The target was a Sel1 repeat family protein.

Target sequence: MNNFKILFITIGLMFSMNLFANPIFSDDLLKRATNGDTSAQLELADVYIYGWGIEENETQAEFWATKSAESGNVKAMQWLGEGYATYAGLVGDMDPADADEHYKKAFKWFSKGTQLNDADCMVGLANLYSSGDGVEQDTHKALELRKKAAALGNKQAMRDIAFMYEYGLGVEKNLEIAKYWSEKGKI

Starting minibinder sequence: MPGQFRVALRKVAKGDPELYERMVEVAREVEEENPDLSDSDVIRKQVRAVKKVRREFREEQEAAA

All structures and binding outcomes described here came from computation, and none was measured.

## Round 1: Phe5Asn

Phe5, in the binder's first helix, rested against target Thr86 and was mutated to asparagine. Predicted binding was greatly reduced. No reliable pose emerged, suggesting that a small polar amide could not replace the ring's nonpolar surface.

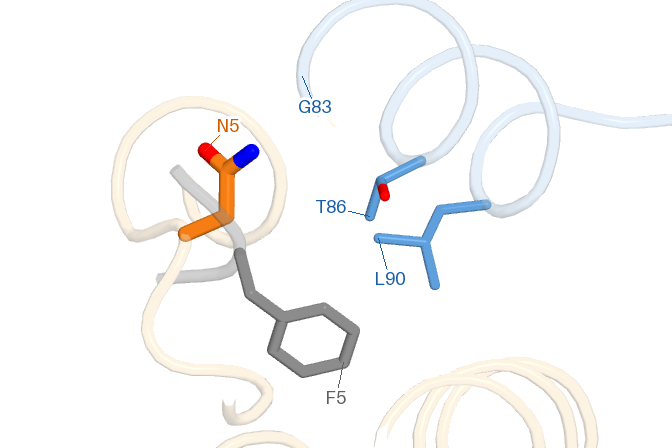
Phe5Asn near target Gly83, Thr86 and Leu90, with the old side chain gray, the new one orange and target residues blue. Only one of the repeated predictions is pictured each time, with dashes for its possible hydrogen bonds; only those that persist from model to model count as bonds in the text.

## Round 2: Arg6Ile

Arg6Ile removed a first-helix arginine that formed a salt bridge with target Glu56 and a hydrogen bond to the Ile49 backbone. The calculation disfavored it. Isoleucine packed against target Tyr50, which also gained a hydrogen bond from the binder's Met1 backbone, but these apparently did not repay the lost polar contacts.

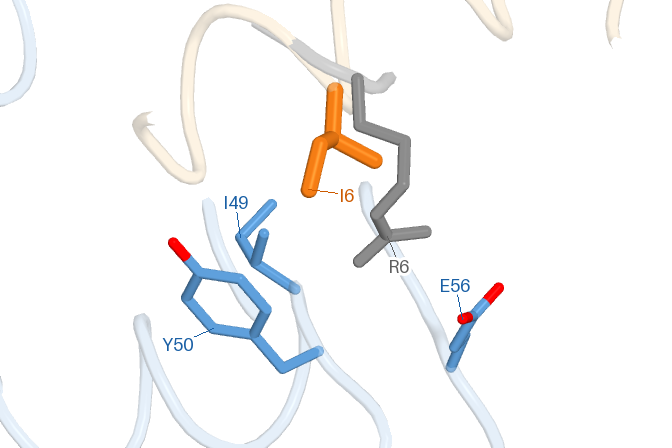
Arg6Ile beside target Ile49, Tyr50 and Glu56.

## Round 3: Gln4Arg, Ala8Lys, Arg10Gln

Three first-helix residues changed together. Gln4 had touched target Trp79 and Gly83, Ala8 had met Tyr87, and Arg10 had paired with Glu56. The set was predicted to impair binding severely, and the binder could not be placed with confidence. Crowding by the longer residues at positions 4 and 8 was plausible, though no mutation was isolated.

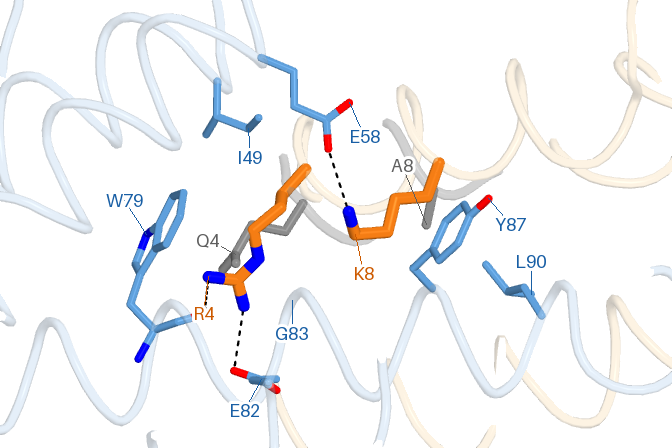
Gln4Arg and Ala8Lys near target Trp79, Gly83 and Tyr87.

## Round 4: Met1Thr, Gly3Leu

At the binder's amino terminus, threonine replaced Met1, which grazed target Tyr50, and leucine replaced Gly3, whose backbone hydrogen-bonded to that tyrosine. Predicted binding was reduced. Thr1 made no lasting contact, while Leu3 traded the hydrogen bond for packing against target Asp46, Ile49, Tyr50 and Trp79. Either mutation could have carried the cost.

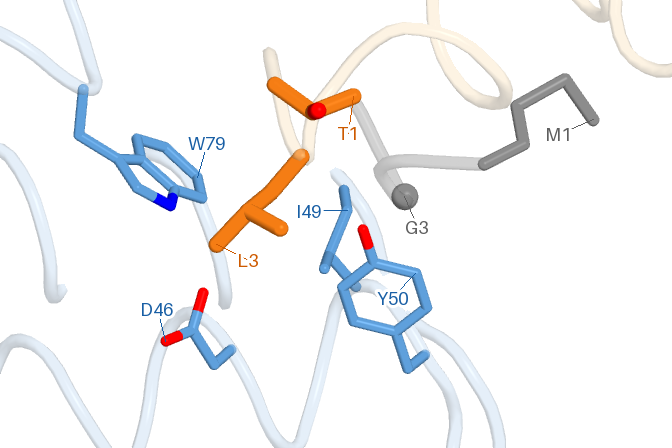
Gly3Leu and Met1Thr with target Asp46, Ile49, Tyr50 and Trp79.

## Round 5: Asp41Pro, Lys51Met, Arg54Met

These mutations lay in the binder's third helix. Asp41 had bonded to target Gln156 and Arg159, Lys51 had brushed Gly89, and Arg54 had engaged Leu90 and Met94. The calculation strongly disfavored the combination and gave no dependable pose. Proline may have distorted the helix while removing a salt bridge, but its share could not be separated.

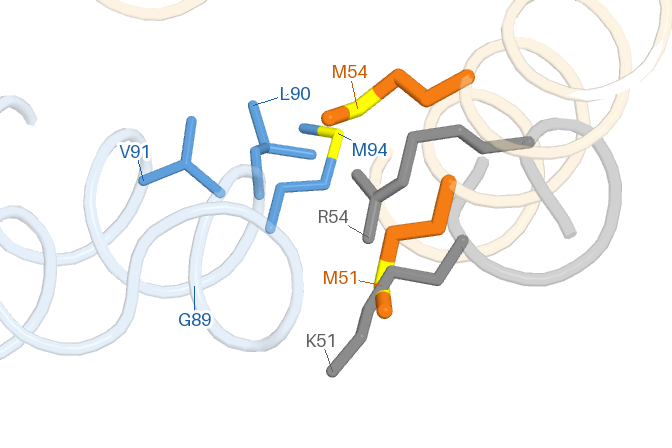
Arg54Met and Lys51Met near target Gly89, Leu90 and Met94.

## Round 6: Gly3Ser, Gln4Glu, Lys14Leu

Serine, glutamate and leucine replaced Gly3, bonded to target Tyr50; Gln4, bonded to the Trp79 backbone; and the loop residue Lys14, scarcely in reach of Met94. Predicted binding fell sharply. Without a trustworthy model of the complex, contacts could not identify the cause.

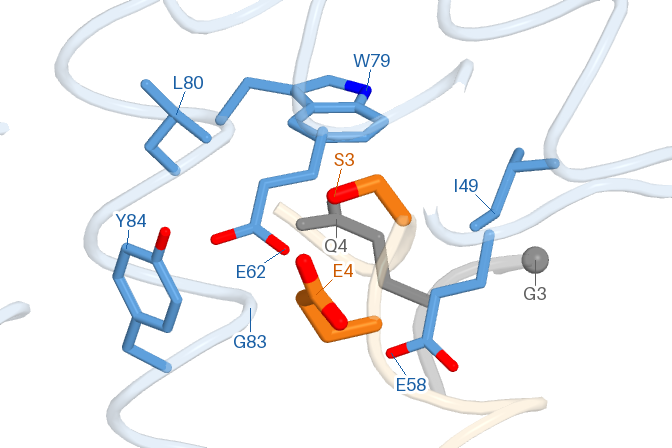
Gln4Glu and Gly3Ser near target Ile49, Trp79 and Gly83.

## Round 7: Arg54Ser

Arg54Ser shortened a third-helix side chain that hydrogen-bonded to the backbone of target Leu90 and lay against Met94. Predicted binding was essentially unchanged, and the starting design remained the reference. Serine made no persistent contact, so the arginine's interactions appeared dispensable.

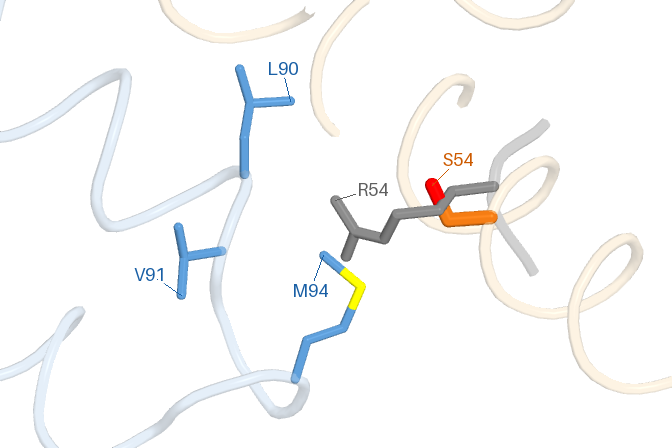
Arg54Ser beside target Leu90, Val91 and Met94.

## Round 8: Val7Phe

Val7, in the first helix, touched target Ile49 and Glu58 and was enlarged to phenylalanine. The mutation was predicted to improve binding greatly, and this variant became the reference.

The ring kept those neighbors and also reached target Glu62, Trp79, Gly83 and Tyr84. It probably filled a partly aromatic pocket that valine had left open, with the target's glycine allowing close approach. Nearby, binder Gln4 moved its hydrogen bond from target Trp79 to Glu82, binder Met1 and Arg6 gained contact with Tyr50, and binder Leu9 drew away from Leu90.

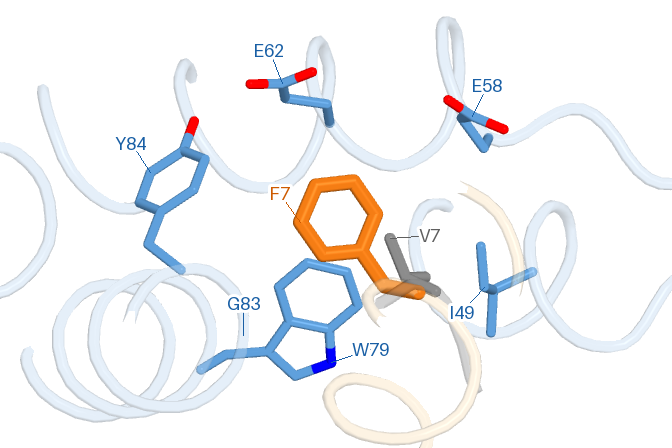
Val7Phe among target Ile49, Glu58, Glu62, Trp79, Gly83 and Tyr84.

## Round 9: Gln4Tyr, Arg44Lys, Arg58Gln

In the new reference, Gln4 contacted target Trp79 and Glu82. Of the third-helix arginines mutated with it, Arg44 had no stable partner and Arg58 leaned on target Met94. The calculation favored the set, and all three mutations were carried forward.

Tyr4 packed against target Trp79, Glu82 and Gly83. Lys44 stayed unengaged, Gln58 only skimmed Met94, and binder Arg55 gained a salt bridge to target Asp93. Tyrosine's broad ring was a plausible source of the gain, although it was not tested alone.

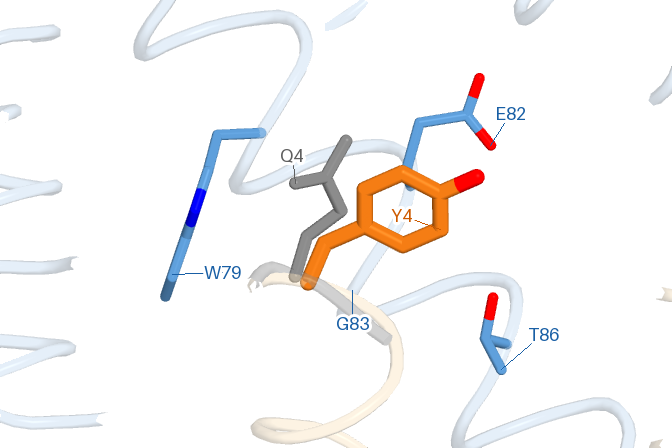
Gln4Tyr with target Trp79, Glu82 and Gly83.

## Round 10: Gly3Pro

Gly3Pro altered the start of the first helix, where the glycine backbone hydrogen-bonded to target Tyr50. It left predicted binding about the same and was not adopted. Proline lost that bond but packed against target Asp46, Tyr50 and Trp79, perhaps an even exchange.

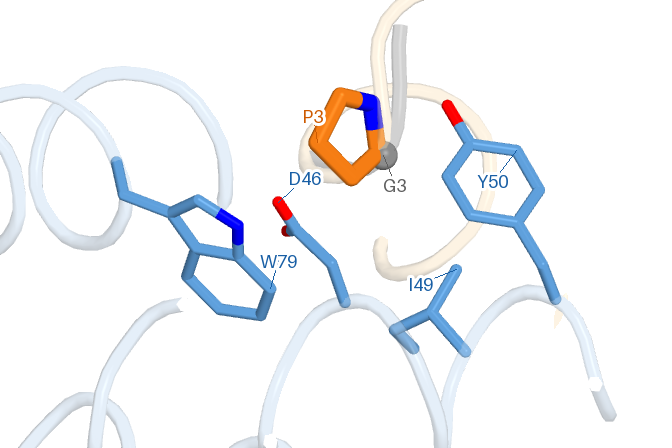
Gly3Pro beside target Asp46, Tyr50 and Trp79.

## Round 11: Ala8Pro

Proline next replaced Ala8, which sat against target Thr86 and Tyr87. This was predicted to impair binding heavily, and no convincing pose was found. Proline lacks the amide hydrogen needed in the middle of a helix, so it probably disturbed the binder's main contact helix.

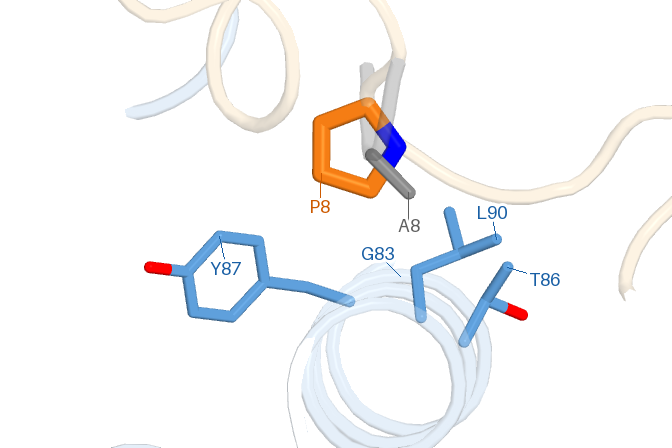
Ala8Pro near target Thr86, Tyr87 and Leu90.

## Round 12: Gly3Pro, Ala8Pro

The two prolines were combined, replacing the glycine at target Tyr50 and the alanine at Thr86 and Tyr87. Predicted binding dropped far below the reference. The binder shifted: Pro3 had no steady partner, Pro8 met target Glu58, and binder Tyr4 left Trp79 and Glu82. Together with the single mutations, this implicated Pro8.

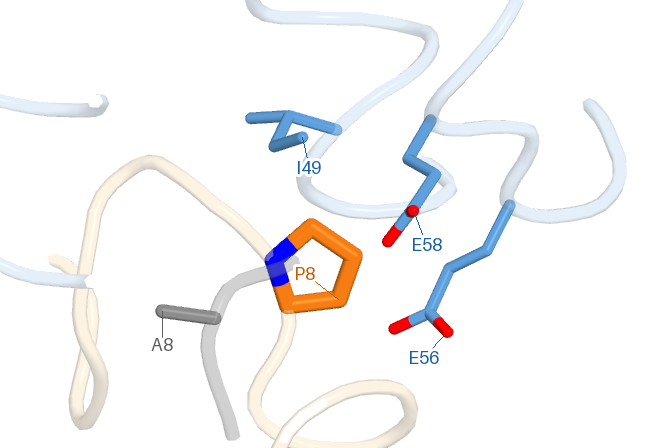
Ala8Pro with target Ile49, Glu56 and Glu58.

## Round 13: Pro2Lys, Gly3Pro

Gly3Pro, at the backbone bond to target Tyr50, was paired with Pro2Lys, at a loop position that only grazed the same tyrosine. Predicted binding improved, and both mutations entered the reference.

Pro3 packed as in round 10, and Lys2 remained marginal. Elsewhere, binder Arg6 gained a hydrogen bond to the target's Ile49 backbone, Arg10 a salt bridge to target Glu58, and Tyr20 a hydrogen bond to target Glu56, while Tyr4 lost target Gly83. Since Gly3Pro alone was neutral, the gain seemed to require Lys2, possibly in concert with Pro3. Lysine's own contacts did not explain it.

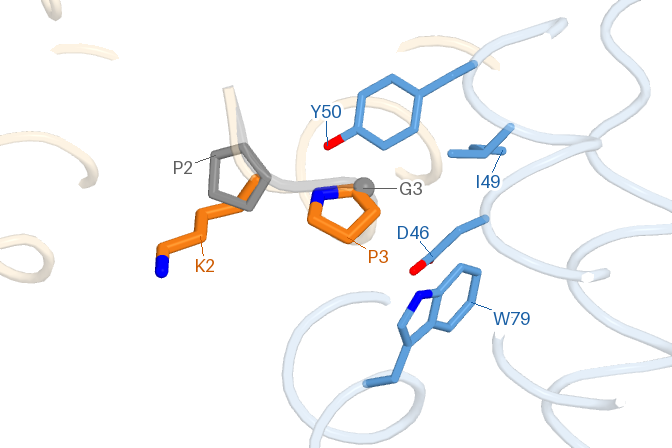
Gly3Pro and Pro2Lys near target Asp46, Tyr50 and Trp79.

## Round 14: Pro3Gly, Phe7Met, Val47Thr

Pro3, against target Asp46, Tyr50 and Trp79, reverted to glycine; the pocket-filling Phe7 became methionine; and third-helix Val47, on target Leu90, became threonine. The calculation strongly disfavored the result. Gly3 recovered its hydrogen bond, but Met7 lacked the ring's contacts with target Glu58, Gly83 and Tyr84, and Thr47 hardly reached Leu90. An underfilled pocket would agree with round 8, though the other mutations may have contributed.

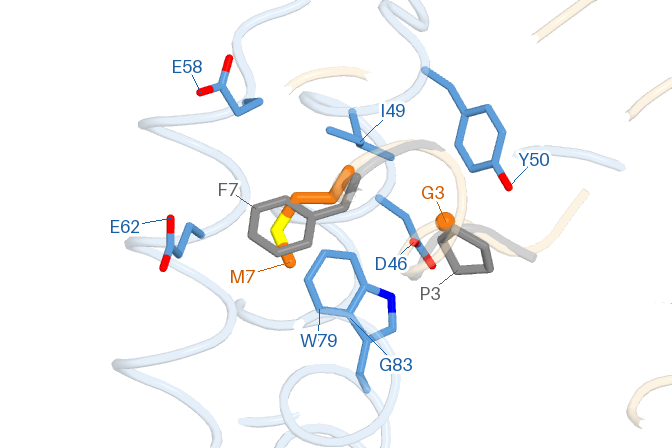
Phe7Met and Pro3Gly among target Ile49, Tyr50, Glu62 and Trp79.

## Round 15: Tyr4Glu, Leu9Tyr, Ser40Leu

Before these mutations, Tyr4 lay on target Trp79 and Glu82, Leu9 just reached Leu90, and third-helix Ser40 touched Gln156. Together they were predicted to impair binding.

Glu4 kept the packing partners and hydrogen-bonded to target Gln78, Tyr9 settled on Leu90, and Leu40 left Gln156. The salt bridges from binder Arg6 to target Glu56 and from Arg10 to target Glu58 disappeared. Those losses, or a new negative charge beside Glu82, may have outweighed the added contacts.

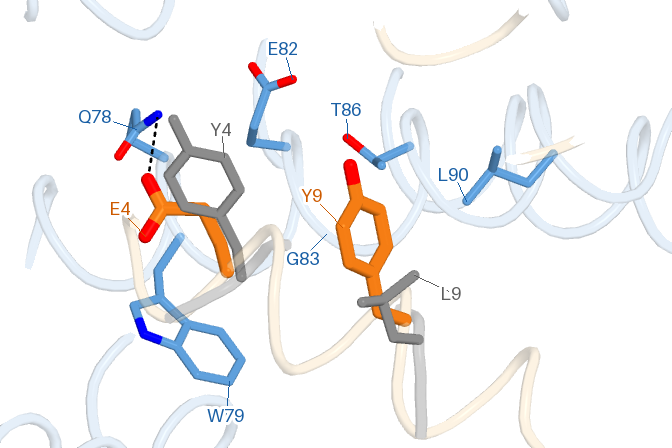
Tyr4Glu and Leu9Tyr with target Gln78, Trp79, Glu82 and Leu90.

## Round 16: Arg6Pro, Val47Thr

Proline replaced Arg6, which bonded to target Glu56 and the Ile49 backbone, and threonine replaced Val47 on target Leu90. A large reduction in predicted binding followed. Pro6 still touched target Ile49 and Tyr50, and Thr47 kept Leu90, but the arginine's polar bonds vanished, as did binder Tyr20's bond to Glu56. The loss echoed round 2, perhaps compounded by helix strain or by Thr47.

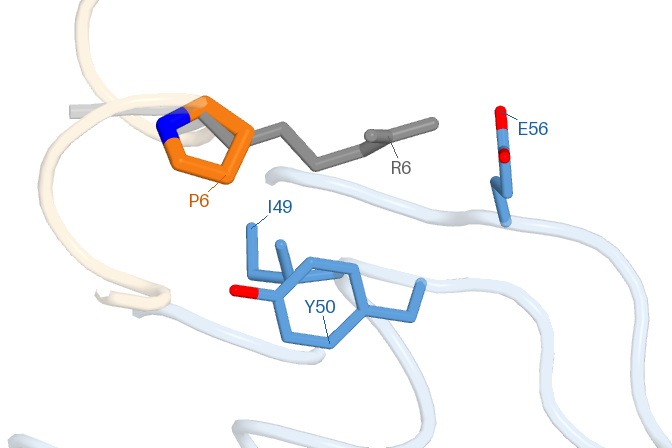
Arg6Pro beside target Ile49, Tyr50 and Glu56.

## What the predictions favored

The best design was that of round 13, carrying Pro2Lys, Gly3Pro, Gln4Tyr, Val7Phe, Arg44Lys and Arg58Gln. Its interface was modelled confidently, and its predicted binding far exceeded that of the start.

Final sequence: MKPYFRFALRKVAKGDPELYERMVEVAREVEEENPDLSDSDVIKKQVRAVKKVRREFQEEQEAAA

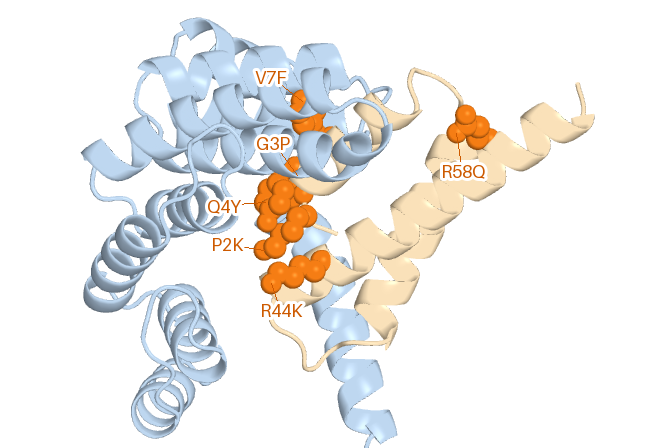
The final complex, with the target pale blue, the binder pale orange and side chains differing from the start as orange spheres.

The predictions favored an interface carried by the binder's first helix. The clearest preference was for phenylalanine at position 7, in the pocket lined by target Ile49, Trp79, Gly83 and Tyr84. Single mutations also supported phenylalanine at 5 against target Thr86, arginine at 6 facing Glu56, and a helix-compatible residue such as alanine at 8 against Tyr87.

Tyrosine at 4 and lysine at 2 with proline at 3 were favored only in combinations. The best design also kept Arg10 between target Glu56 and Glu58, and Val12, Val47 and Val50 around target Leu90, though none was tested alone. Position 54 did not need its arginine.

The calculations argued against proline within the first helix, as opposed to its start, against a small polar residue at 5, and against losing the arginine at 6. Less directly, they discouraged charge at 4 and a slimmer side chain at 7.